# Antibody substitutions against a Ruegeria Arm DNA-binding domain

The antibody Fv covers a patch near the N-terminus of its target, an Arm DNA-binding domain-containing protein from unclassified Ruegeria. The patch consists of a short helix, the loops on either side, the start of a strand and a separate acidic loop. It is mostly polar and rich in lysine, with an exposed leucine and tyrosine.

Target sequence: MPALNKLSSLQVKNASPGKYSDGGGLWLHKKDGDDGKWFLRVHVHGRRREMGLGALSAVSLKEAREEAEKWRPIARKGKDPIKEQERIRREAA

Starting Fv: VH: QVQLKESGPDLVQPSQTLSLTCTVSGFSVTSYAVHWVRQPPGKGLEWVGTLLPSGKADYNSALKSRLSISRDTSKNQVFLKLSSLETEDTAMYYCTRLRVSPDHIGDEDYWGQGTSVTVSS VL: DIQMTQTTSSLSASLGDRVTFSCRASQDISKHLNWYQQKPDGTVKLLIFYASRLQSGVPSRFSGSGSGTDYSLTIANLEQEDFATYFCQQEYSYPLTFGSGTKLEIK

Structure prediction before any mutation:
């Protein structure tokens, strides 16, 4: 099983544009300058799903990991985390 | 192929300003962080500072008040300026591009050969 | 700041020997530990990254291990080119910090 928490905060800051795995389906998409975003890649019924977790400017490595912990079990149970996130937002409205 | 090469004076006097250039080929200084690292004679390596891809710099706190790191993107060069030199600033100076992620296949460290600087009256 | 400690400043060994280098971090660095070789001419080369992963082009006689605060580099079957100085370095957080190095000398 691949290890979790493969990135350090230093590596996130230094990263060139590109995609970097933290493990467990958590990815950093680093863009030009200091821009970037976090996303969670999971498989639901054999299909790959990618869920945005927020911009690097607003979401720290620690926070991105906390979000990934919330959504991994949902995907493991066969639920689409993107649809589940939409459901939660609709109910909060 | 990736190369970094340091250049600058080999002998400078106390209180002067050291100016070093890192000439980079094989990658853009706007795409990768470039680090300055120094090694005093008979001692270990010390991180001096980093120029991030954005053009912002991070500095070793012990040197920050005397230190400036910048670049010329058209010449693909990174610069180190260290003012108010002391004899303790005598060292081999390296510029480097360090690998970023443990999972990136083909990602590598690249180090310049180093340039020797002596601060002596 | 994270201090990196290499308590042994030099080791003596013969060709064909196995040697082990030690490095301790002042706090948990979660395997964000690199090993570098520095030749007498000042050339620096990455050997091991993420505590135990072998950099491309580095002979398999080099290996790394450890987690938390305690890390090791091992060289099996020492060859002439292996007599150099070895540094550990953490990349867990700024500032980047290095051990003081251990020089490997021929016996």
């Amino acid at each position: 099983m691949p290890a979790l928490n493969k990135l350090s905060s230093l590596q996130v800051k230094n990263a060139s544009p590109g995609k970097y795995s933290d493990g467990g389906g958590l990815w950093l998409h680093k863009k030009d300058g200091d821009d970037g975003k976090w996303f969670l890649r999971v498989h639901v019924h054999g299909r790959r799903r990618e869920m945005g977790l927020g911009a690097l400017s607003a979401v720290s490595l620690k926070e991105a990991r906390e979000e990934a912990e919330k959504w991994r079990p949902i995907a493991r149970k066969g639920k689409d985390p993107i649809k589940e996130q939409e459901r939660i937002r609709r109910e909060a409205a | 192929q990736v190369q970094l090469k340091e250049s600058g004076p080999d002998l400078v006097q106390p209180s002067q300003t050291l100016s070093l250039t890192c000439t980079v080929s094989g990658f853009s200084v706007t795409s990768y962080a470039v680090h300055w690292v120094r090694q005093p004679p008979g001692k270990g390596l010390e991180w001096v500072g980093t120029l991030l891809p954005s053009g912002k710099a991070d500095y070793n706190s012990a040197l920050k008040s005397r230190l400036s790191i910048s670049r010329d993107t058209s010449k693909n060069q990174v610069f180190l300026k260290l003012s108010s030199l002391e004899t303790e600033d005598t060292a081999m100076y390296y510029c480097t591009r360090l690998r970023v992620s443990p999972d990136h296949i083909g990602d590598e460290d690249y180090w310049g050969q180093g340039t020797s600087v002596t601060v002596s009256s | 700041d994270i201090q990196m400690t290499q308590t042994t400043s030099s080791l003596s060994a013969s060709l064909g020997d196995r040697v082990t280098f030690s490095c301790r971090a002042s706090q948990d660095i979660s395997k964000h530990l690199n090993w570098y070789q520095q030749k007498p001419d000042g050339t620096v080369k990455l050997l091991i990254f993420y505590a135990s992963r072998l950099q491309s082009g580095v002979p398999s006689r080099f290996s790394g291990s450890g987690s938390g605060t305690d890390y090791s580099l091992t060289i099996a079957n020492l060859e002439q080119e292996d007599f150099a100085t070895y540094f550990c370095q953490q990349e867990y957080s700024y500032p980047l910090t290095f051990g003081s190095g251990t020089k490997l000398e021929i016996k």

Every structure and binding outcome here comes from prediction, and none has been measured. Antibody residues are marked VH or VL and numbered sequentially along each chain. Each mutant is built on the baseline, the best design so far, and compared with it.

## Around the target's lysines

VH Asp103 to Glu with VL Tyr50 to Phe is predicted to bind worse than the starting design, which remains the baseline. VH Asp103, in CDR-H3, forms a salt bridge with target Lys6, while VL Tyr50, in CDR-L2, grazes target Asn5 and Lys6. Both substitutions are conservative, adding a methylene and removing a hydroxyl, yet the mutant cannot be placed reliably on the target. The longer acid may suit the salt bridge less well, but its effect is not isolated.

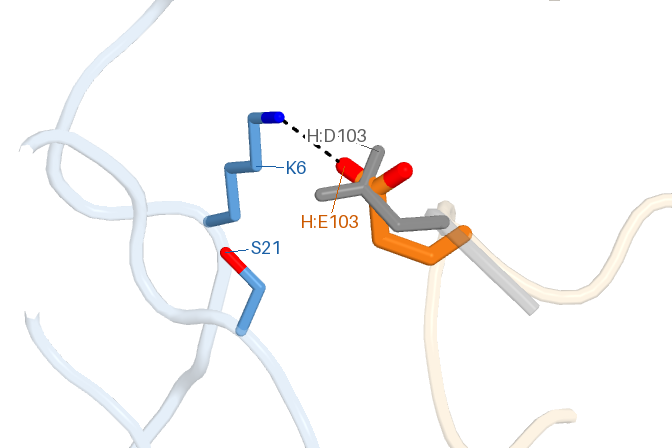
VH Asp103 to Glu beside target Lys6 and Ser21, with the old side chain gray, the new one orange and target residues blue. Dashes in these pictures mark polar contacts in a single prediction; the text goes by what most predictions agree on, which may be fewer bonds.

With VH His104 to Glu and VL Tyr94 to Glu, predicted affinity falls sharply, and both are discarded. In the baseline, VH His104 rests against target Tyr20. VL Tyr94, in CDR-L3, lies across target Leu10 and Lys13 and hydrogen-bonds to target Asn14. No dependable complex emerges for the mutant. Trading two rings for carboxylates plausibly costs packing and adds charges that are hard to bury.

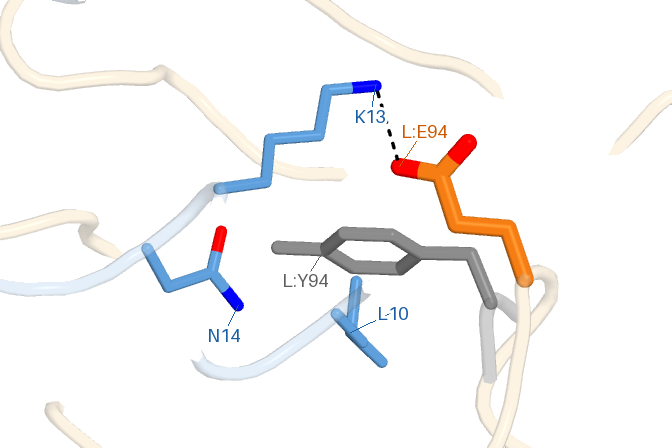
VL Tyr94 to Glu, with target Leu10, Lys13 and Asn14.

The mutant carrying VH Tyr32 to Ser and VL Tyr94 to Val is predicted to bind far worse, so the baseline stands. It removes the CDR-H1 ring that meets target Ser16 and the CDR-L3 ring that meets the helix. The shorter side chains may fail to reach those partners, although the binding geometry is too uncertain to show this.

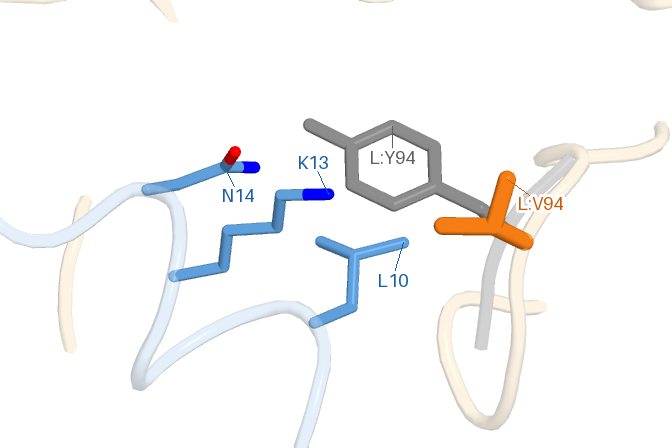
VL Tyr94 to Val, laid onto the baseline's pose beside target Leu10, Lys13 and Asn14.

VL Arg53 to Phe with VL Tyr92 to Ala leaves predicted affinity about the same and is not kept. VL Arg53 holds a positive charge near target Lys6, whereas the phenylalanine has no lasting contact. VL Ala92 skims target Ser8, Ser9 and Leu10 as the tyrosine does, suggesting that this ring contributes little. VL His32 gains a hydrogen bond to the backbone of target Leu7, and VL Tyr50 settles against target Lys6, without net benefit.

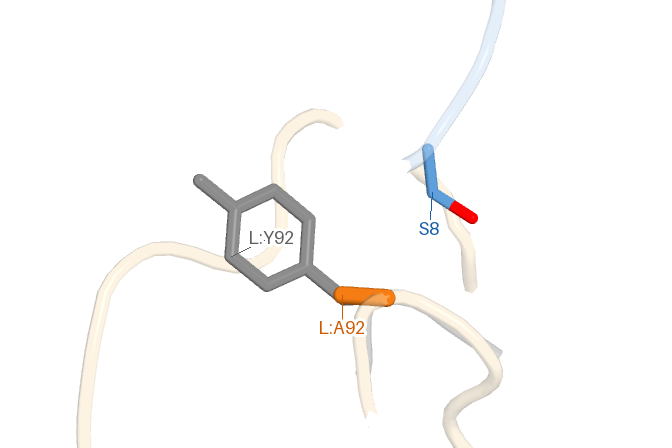
VL Tyr92 to Ala next to target Ser8.

## The loops flanking the target helix

Predicted affinity rises with VH Leu52 to Arg and VH Leu98 to Tyr, and this mutant becomes the baseline. VH Leu52, in CDR-H2, touches target Lys13 and Asn14. The arginine still lies along that lysine, despite their like charges, and reaches target Asp34 to form a salt bridge. VH Tyr98 has no consistent target contact in this model, and neither does the leucine it replaces.

Nearby, VH Pro53 now meets target Asn14 and Ser16, while VH Tyr32 leaves target Ser16 and VH Asp58 loses its salt bridge to target Lys13. The new charge pair may explain the gain, but the two substitutions share the credit.

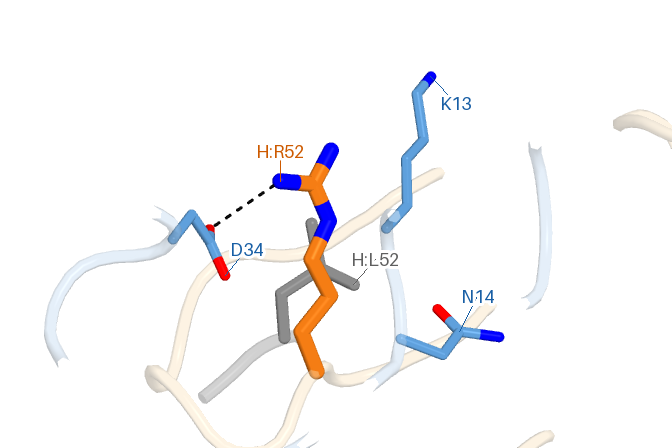
VH Leu52 to Arg among target Lys13, Asn14 and Asp34.

VH Ala33 to Gln with VH Asp103 to Trp is predicted to bind much worse and is dropped. The small VH Ala33 sits against target Asn14, where glutamine may lack room. Tryptophan cannot replace the salt bridge from VH Asp103 to target Lys6. Without a trustworthy model of the complex, either explanation remains possible.

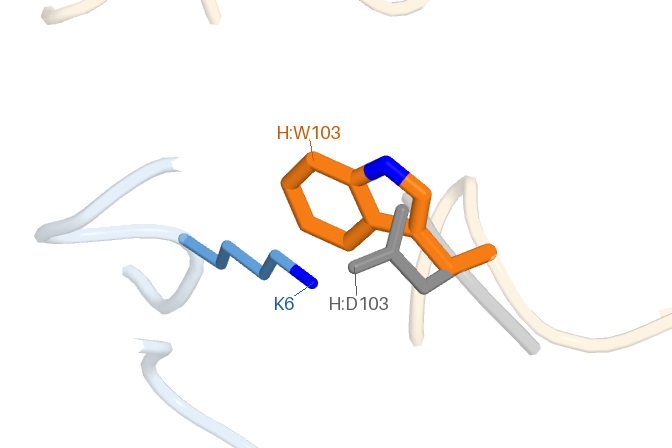
VH Asp103 to Trp beside target Lys6.

For VL Tyr92 to Gly with VL Tyr94 to Glu, predicted binding is essentially unchanged, and neither is carried forward. VL Gly92 makes a backbone hydrogen bond to target Ser9. VL Glu94 keeps contact with target Leu10, gives up the hydrogen bond to target Asn14 and forms a salt bridge with target Lys13. VH Asp58 also regains that lysine, while VH Pro53 leaves target Asn14. The VL Tyr94 ring is therefore replaceable in this setting, perhaps because the new polar contacts compensate.

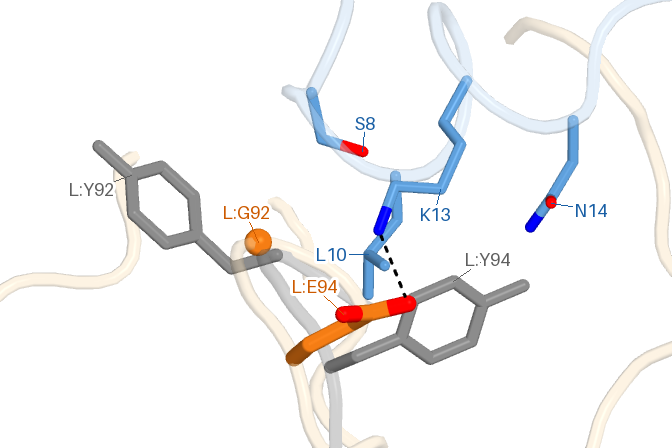
VL Tyr94 to Glu and VL Tyr92 to Gly, with target Ser8, Leu10, Lys13 and Asn14.

## CDR-H2 and CDR-L2

VH Pro53 to Asn, made alone, lowers predicted affinity, so proline stays. Its ring fits against target Asn14 and Ser16, and asparagine exchanges those contacts for a hydrogen bond to the backbone of target Ala15. On this baseline, the bond apparently does not repay the lost packing or loop rigidity.

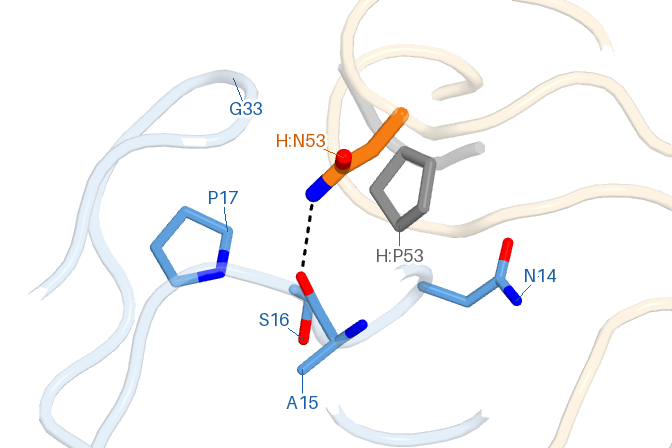
VH Pro53 to Asn near target Asn14, Ala15, Ser16, Pro17 and Gly33.

The single substitution VH Arg52 to Ile is predicted to bind worse, and arginine is retained. Isoleucine removes the like charge beside target Lys13, but it only brushes target Lys13, Asn14 and Asp34, and the salt bridge disappears. The reach and polar tip of arginine seem to outweigh any repulsion.

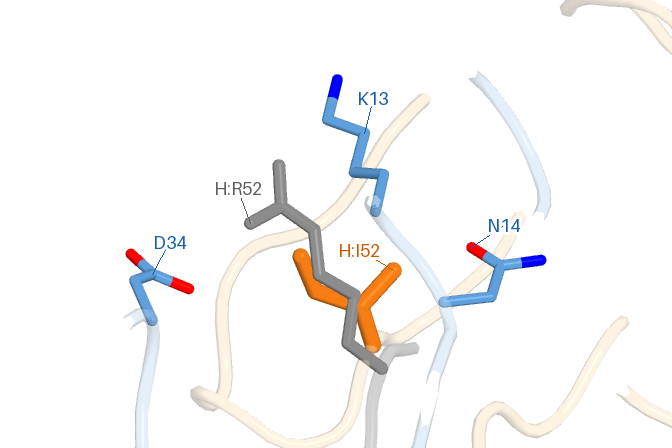
VH Arg52 to Ile, with target Lys13, Asn14 and Asp34.

VL Tyr50 to Ala is predicted to bind better and enters the baseline. The tyrosine makes only glancing contact with target Lys6, and alanine makes none that persists. Direct contacts do not explain the gain, although removing a bulky ring at the rim might let neighbouring loops sit better.

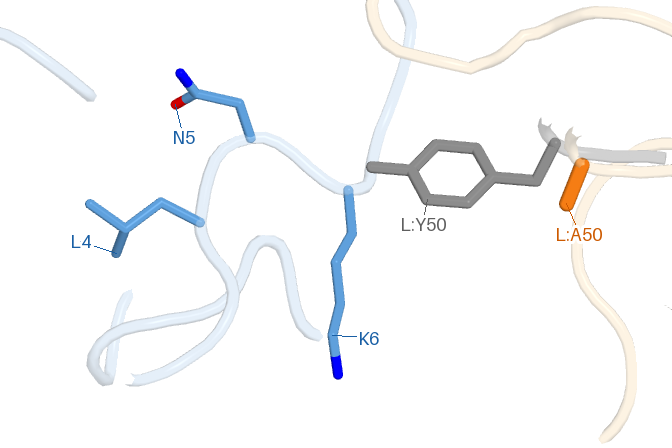
VL Tyr50 to Ala beside target Leu4, Asn5 and Lys6.

## The centre of the interface and its edges

Predicted affinity falls with VH Tyr98 to Asp and VH Val100 to Phe, and the pair is set aside. In the current baseline, VH Tyr98 lies against target Leu10 and Asn14. VH Val100 nestles among target Gln11, Asn14, Ala15 and Tyr20, and its backbone hydrogen-bonds to target Ser16 and Tyr20.

VH Asp98 loses touch with the target. VH Phe100 reaches target Leu7 but loses target Asn14 and the backbone bonds, suggesting that the larger ring displaces the loop. VH His104 gains contact with target Tyr20, while VH Ser54 leaves target Gly33 and VL Leu96 leaves target Leu10.

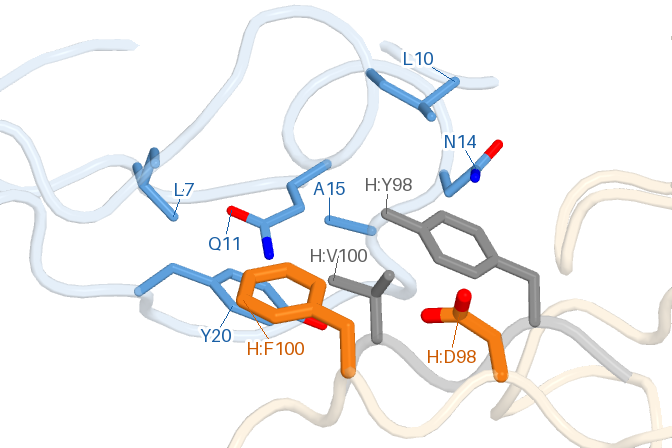
VH Val100 to Phe and VH Tyr98 to Asp, with target Leu7, Leu10, Gln11, Asn14, Ala15 and Tyr20.

VH Thr50 to Pro with VL Tyr92 to Phe is predicted to bind far worse and is not kept. Both original contacts are marginal: VH Thr50 with target Asn14, and VL Tyr92 with target Ser8 through Leu10. The mutant has no reliable docking arrangement. Since other mutants tolerate alanine or glycine at VL position 92, the likelier cause is proline distorting the strand that leads into CDR-H2.

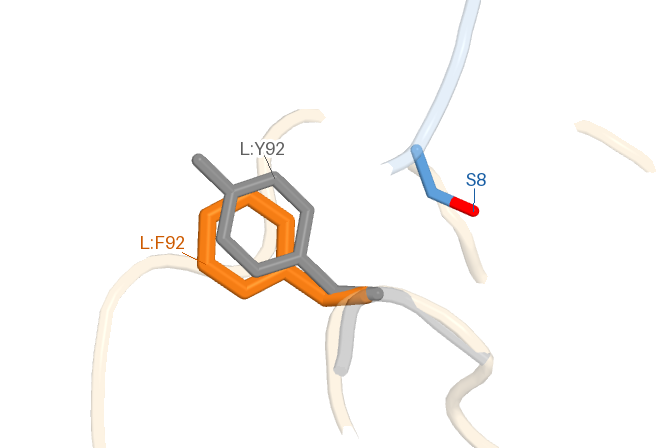
VL Tyr92 to Phe next to target Ser8.

On the baseline that now carries VL Ala50, VH Pro53 to Asn causes a large fall in predicted affinity and is rejected. The proline's contact with target Asn14 gives way to faint contacts with target Ala15, Ser16, Pro17 and Gly33, and VH Val100 also loses target Asn14. This time no hydrogen bond compensates, which may explain the heavier penalty.

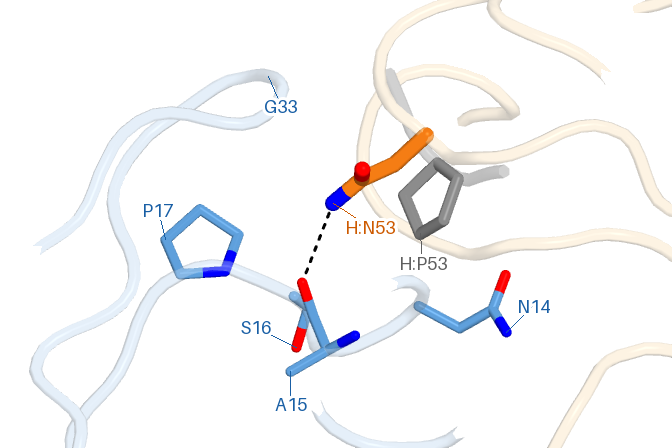
VH Pro53 to Asn, shown with target Asn14, Ala15, Ser16, Pro17 and Gly33.

## The CDR1 loops and their neighbours

With VH Ser31 to Thr and VH Asp107 to Gly, predicted affinity rises sharply, and both join the baseline. Threonine, like serine, only grazes target Ser16, and neither residue at VH position 107 holds a target contact. The differences appear elsewhere: VH Tyr32 returns to target Ser16, VH Lys56 presses against target Asp34, and VL Glu91 hydrogen-bonds to target Gln11. Meanwhile, VH Arg52 loses its salt bridge to target Asp34, and VH Val100 loses target Asn14.

The effect looks indirect. Glycine may let CDR-H3 adopt a more suitable shape, but neither substitution is tested alone.

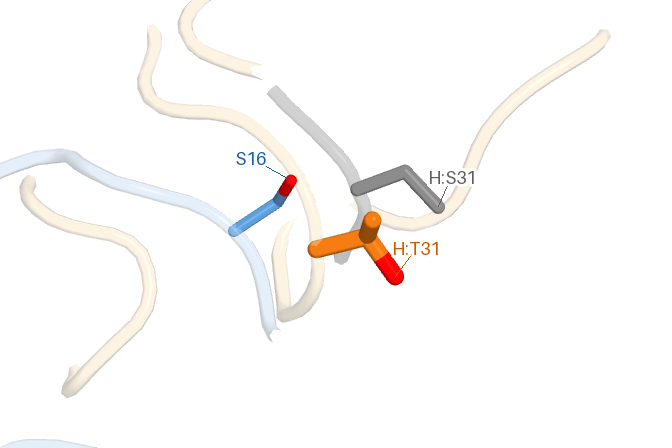
VH Ser31 to Thr beside target Ser16.

Combining VH Pro53 to Ser with VL His32 to Glu gives a mutant predicted to bind much worse, leaving the baseline in place. VH Pro53 contacts target Asn14. VL His32, in CDR-L1, rests on target Ser8 and hydrogen-bonds to target Gln11 and the backbone of target Lys6. A charged glutamate side chain cannot donate hydrogen bonds and may break this network. The mutant's placement is uncertain, however, and the serine could contribute.

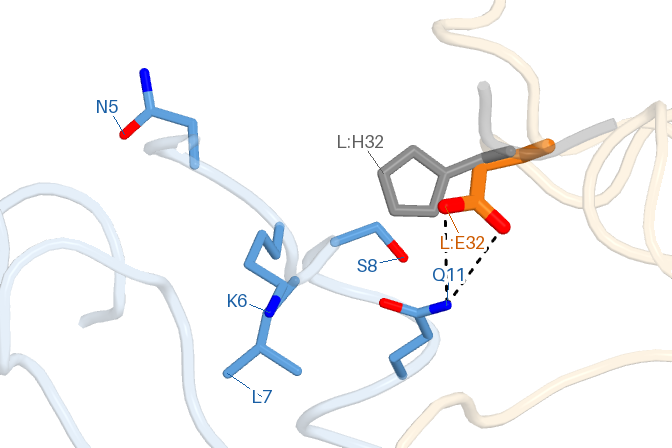
VL His32 to Glu, with target Asn5, Lys6, Leu7, Ser8 and Gln11.

On the baseline containing VH Thr31 and VH Gly107, VH Pro53 to Asn leaves predicted affinity about level and is not adopted. Contact with target Asn14 is again traded for a hydrogen bond to the backbone of target Ala15. A similar trade carries a penalty on an earlier baseline, so its cost seems to depend on the surrounding loops.

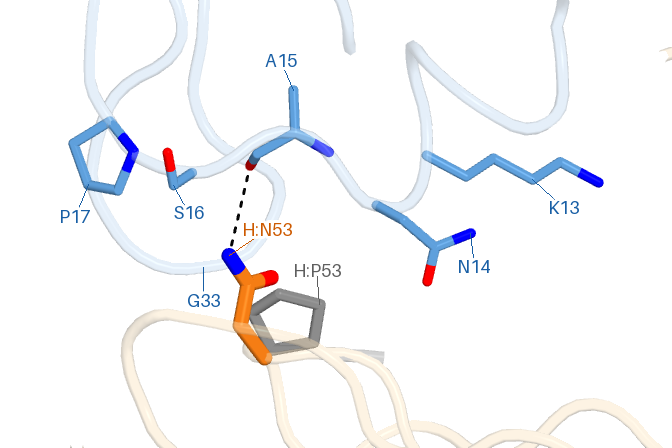
VH Pro53 to Asn among target Lys13, Asn14, Ala15, Ser16, Pro17 and Gly33.

## The whole interface

The best design carries VH Ser31 to Thr, VH Leu52 to Arg, VH Leu98 to Tyr, VH Asp107 to Gly and VL Tyr50 to Ala. It is predicted to bind far better than the starting Fv, and its interface is modelled with confidence.

Final Fv: VH: QVQLKESGPDLVQPSQTLSLTCTVSGFSVTTYAVHWVRQPPGKGLEWVGTLRPSGKADYNSALKSRLSISRDTSKNQVFLKLSSLETEDTAMYYCTRYRVSPDHIGGEDYWGQGTSVTVSS VL: DIQMTQTTSSLSASLGDRVTFSCRASQDISKHLNWYQQKPDGTVKLLIFAASRLQSGVPSRFSGSGSGTDYSLTIANLEQEDFATYFCQQEYSYPLTFGSGTKLEIK

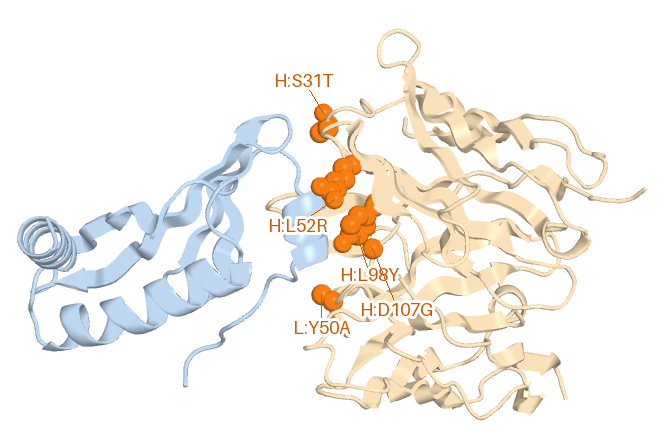
The final complex, with the target pale blue, the Fv pale orange and side chains that differ from the start as orange spheres.

The predictions favor close packing around the target helix. VH Tyr98, VL Tyr94 and VL Leu96 cover target Leu10, while the compact VH Ala33 and VH Pro53 meet target Asn14. VH Val100, VH Pro102 and VH Ile105 gather around target Tyr20, with the modestly sized valine also making backbone hydrogen bonds.

At the edges, they favor polar partners. VL His32 and VL Glu91 hydrogen-bond to target Gln11, and VH Ser54 and VH Lys56 hold target Asp34. At VH position 52, a long arginine is preferred to isoleucine, although its salt bridge is absent from the final model. Outside the direct contacts, alanine is favored at VL position 50, as is VH Gly107 when paired with VH Thr31.

The predictions discourage asparagine at VH position 53, which is neutral at best. Paired substitutions give more tentative warnings against bulk at VH positions 33 and 100, proline at VH position 50, replacement of VH Asp103, and acids at VH positions 98 and 104 or VL position 32. Removing the VL Tyr94 ring is tolerated only in the mutant where new polar contacts take its place.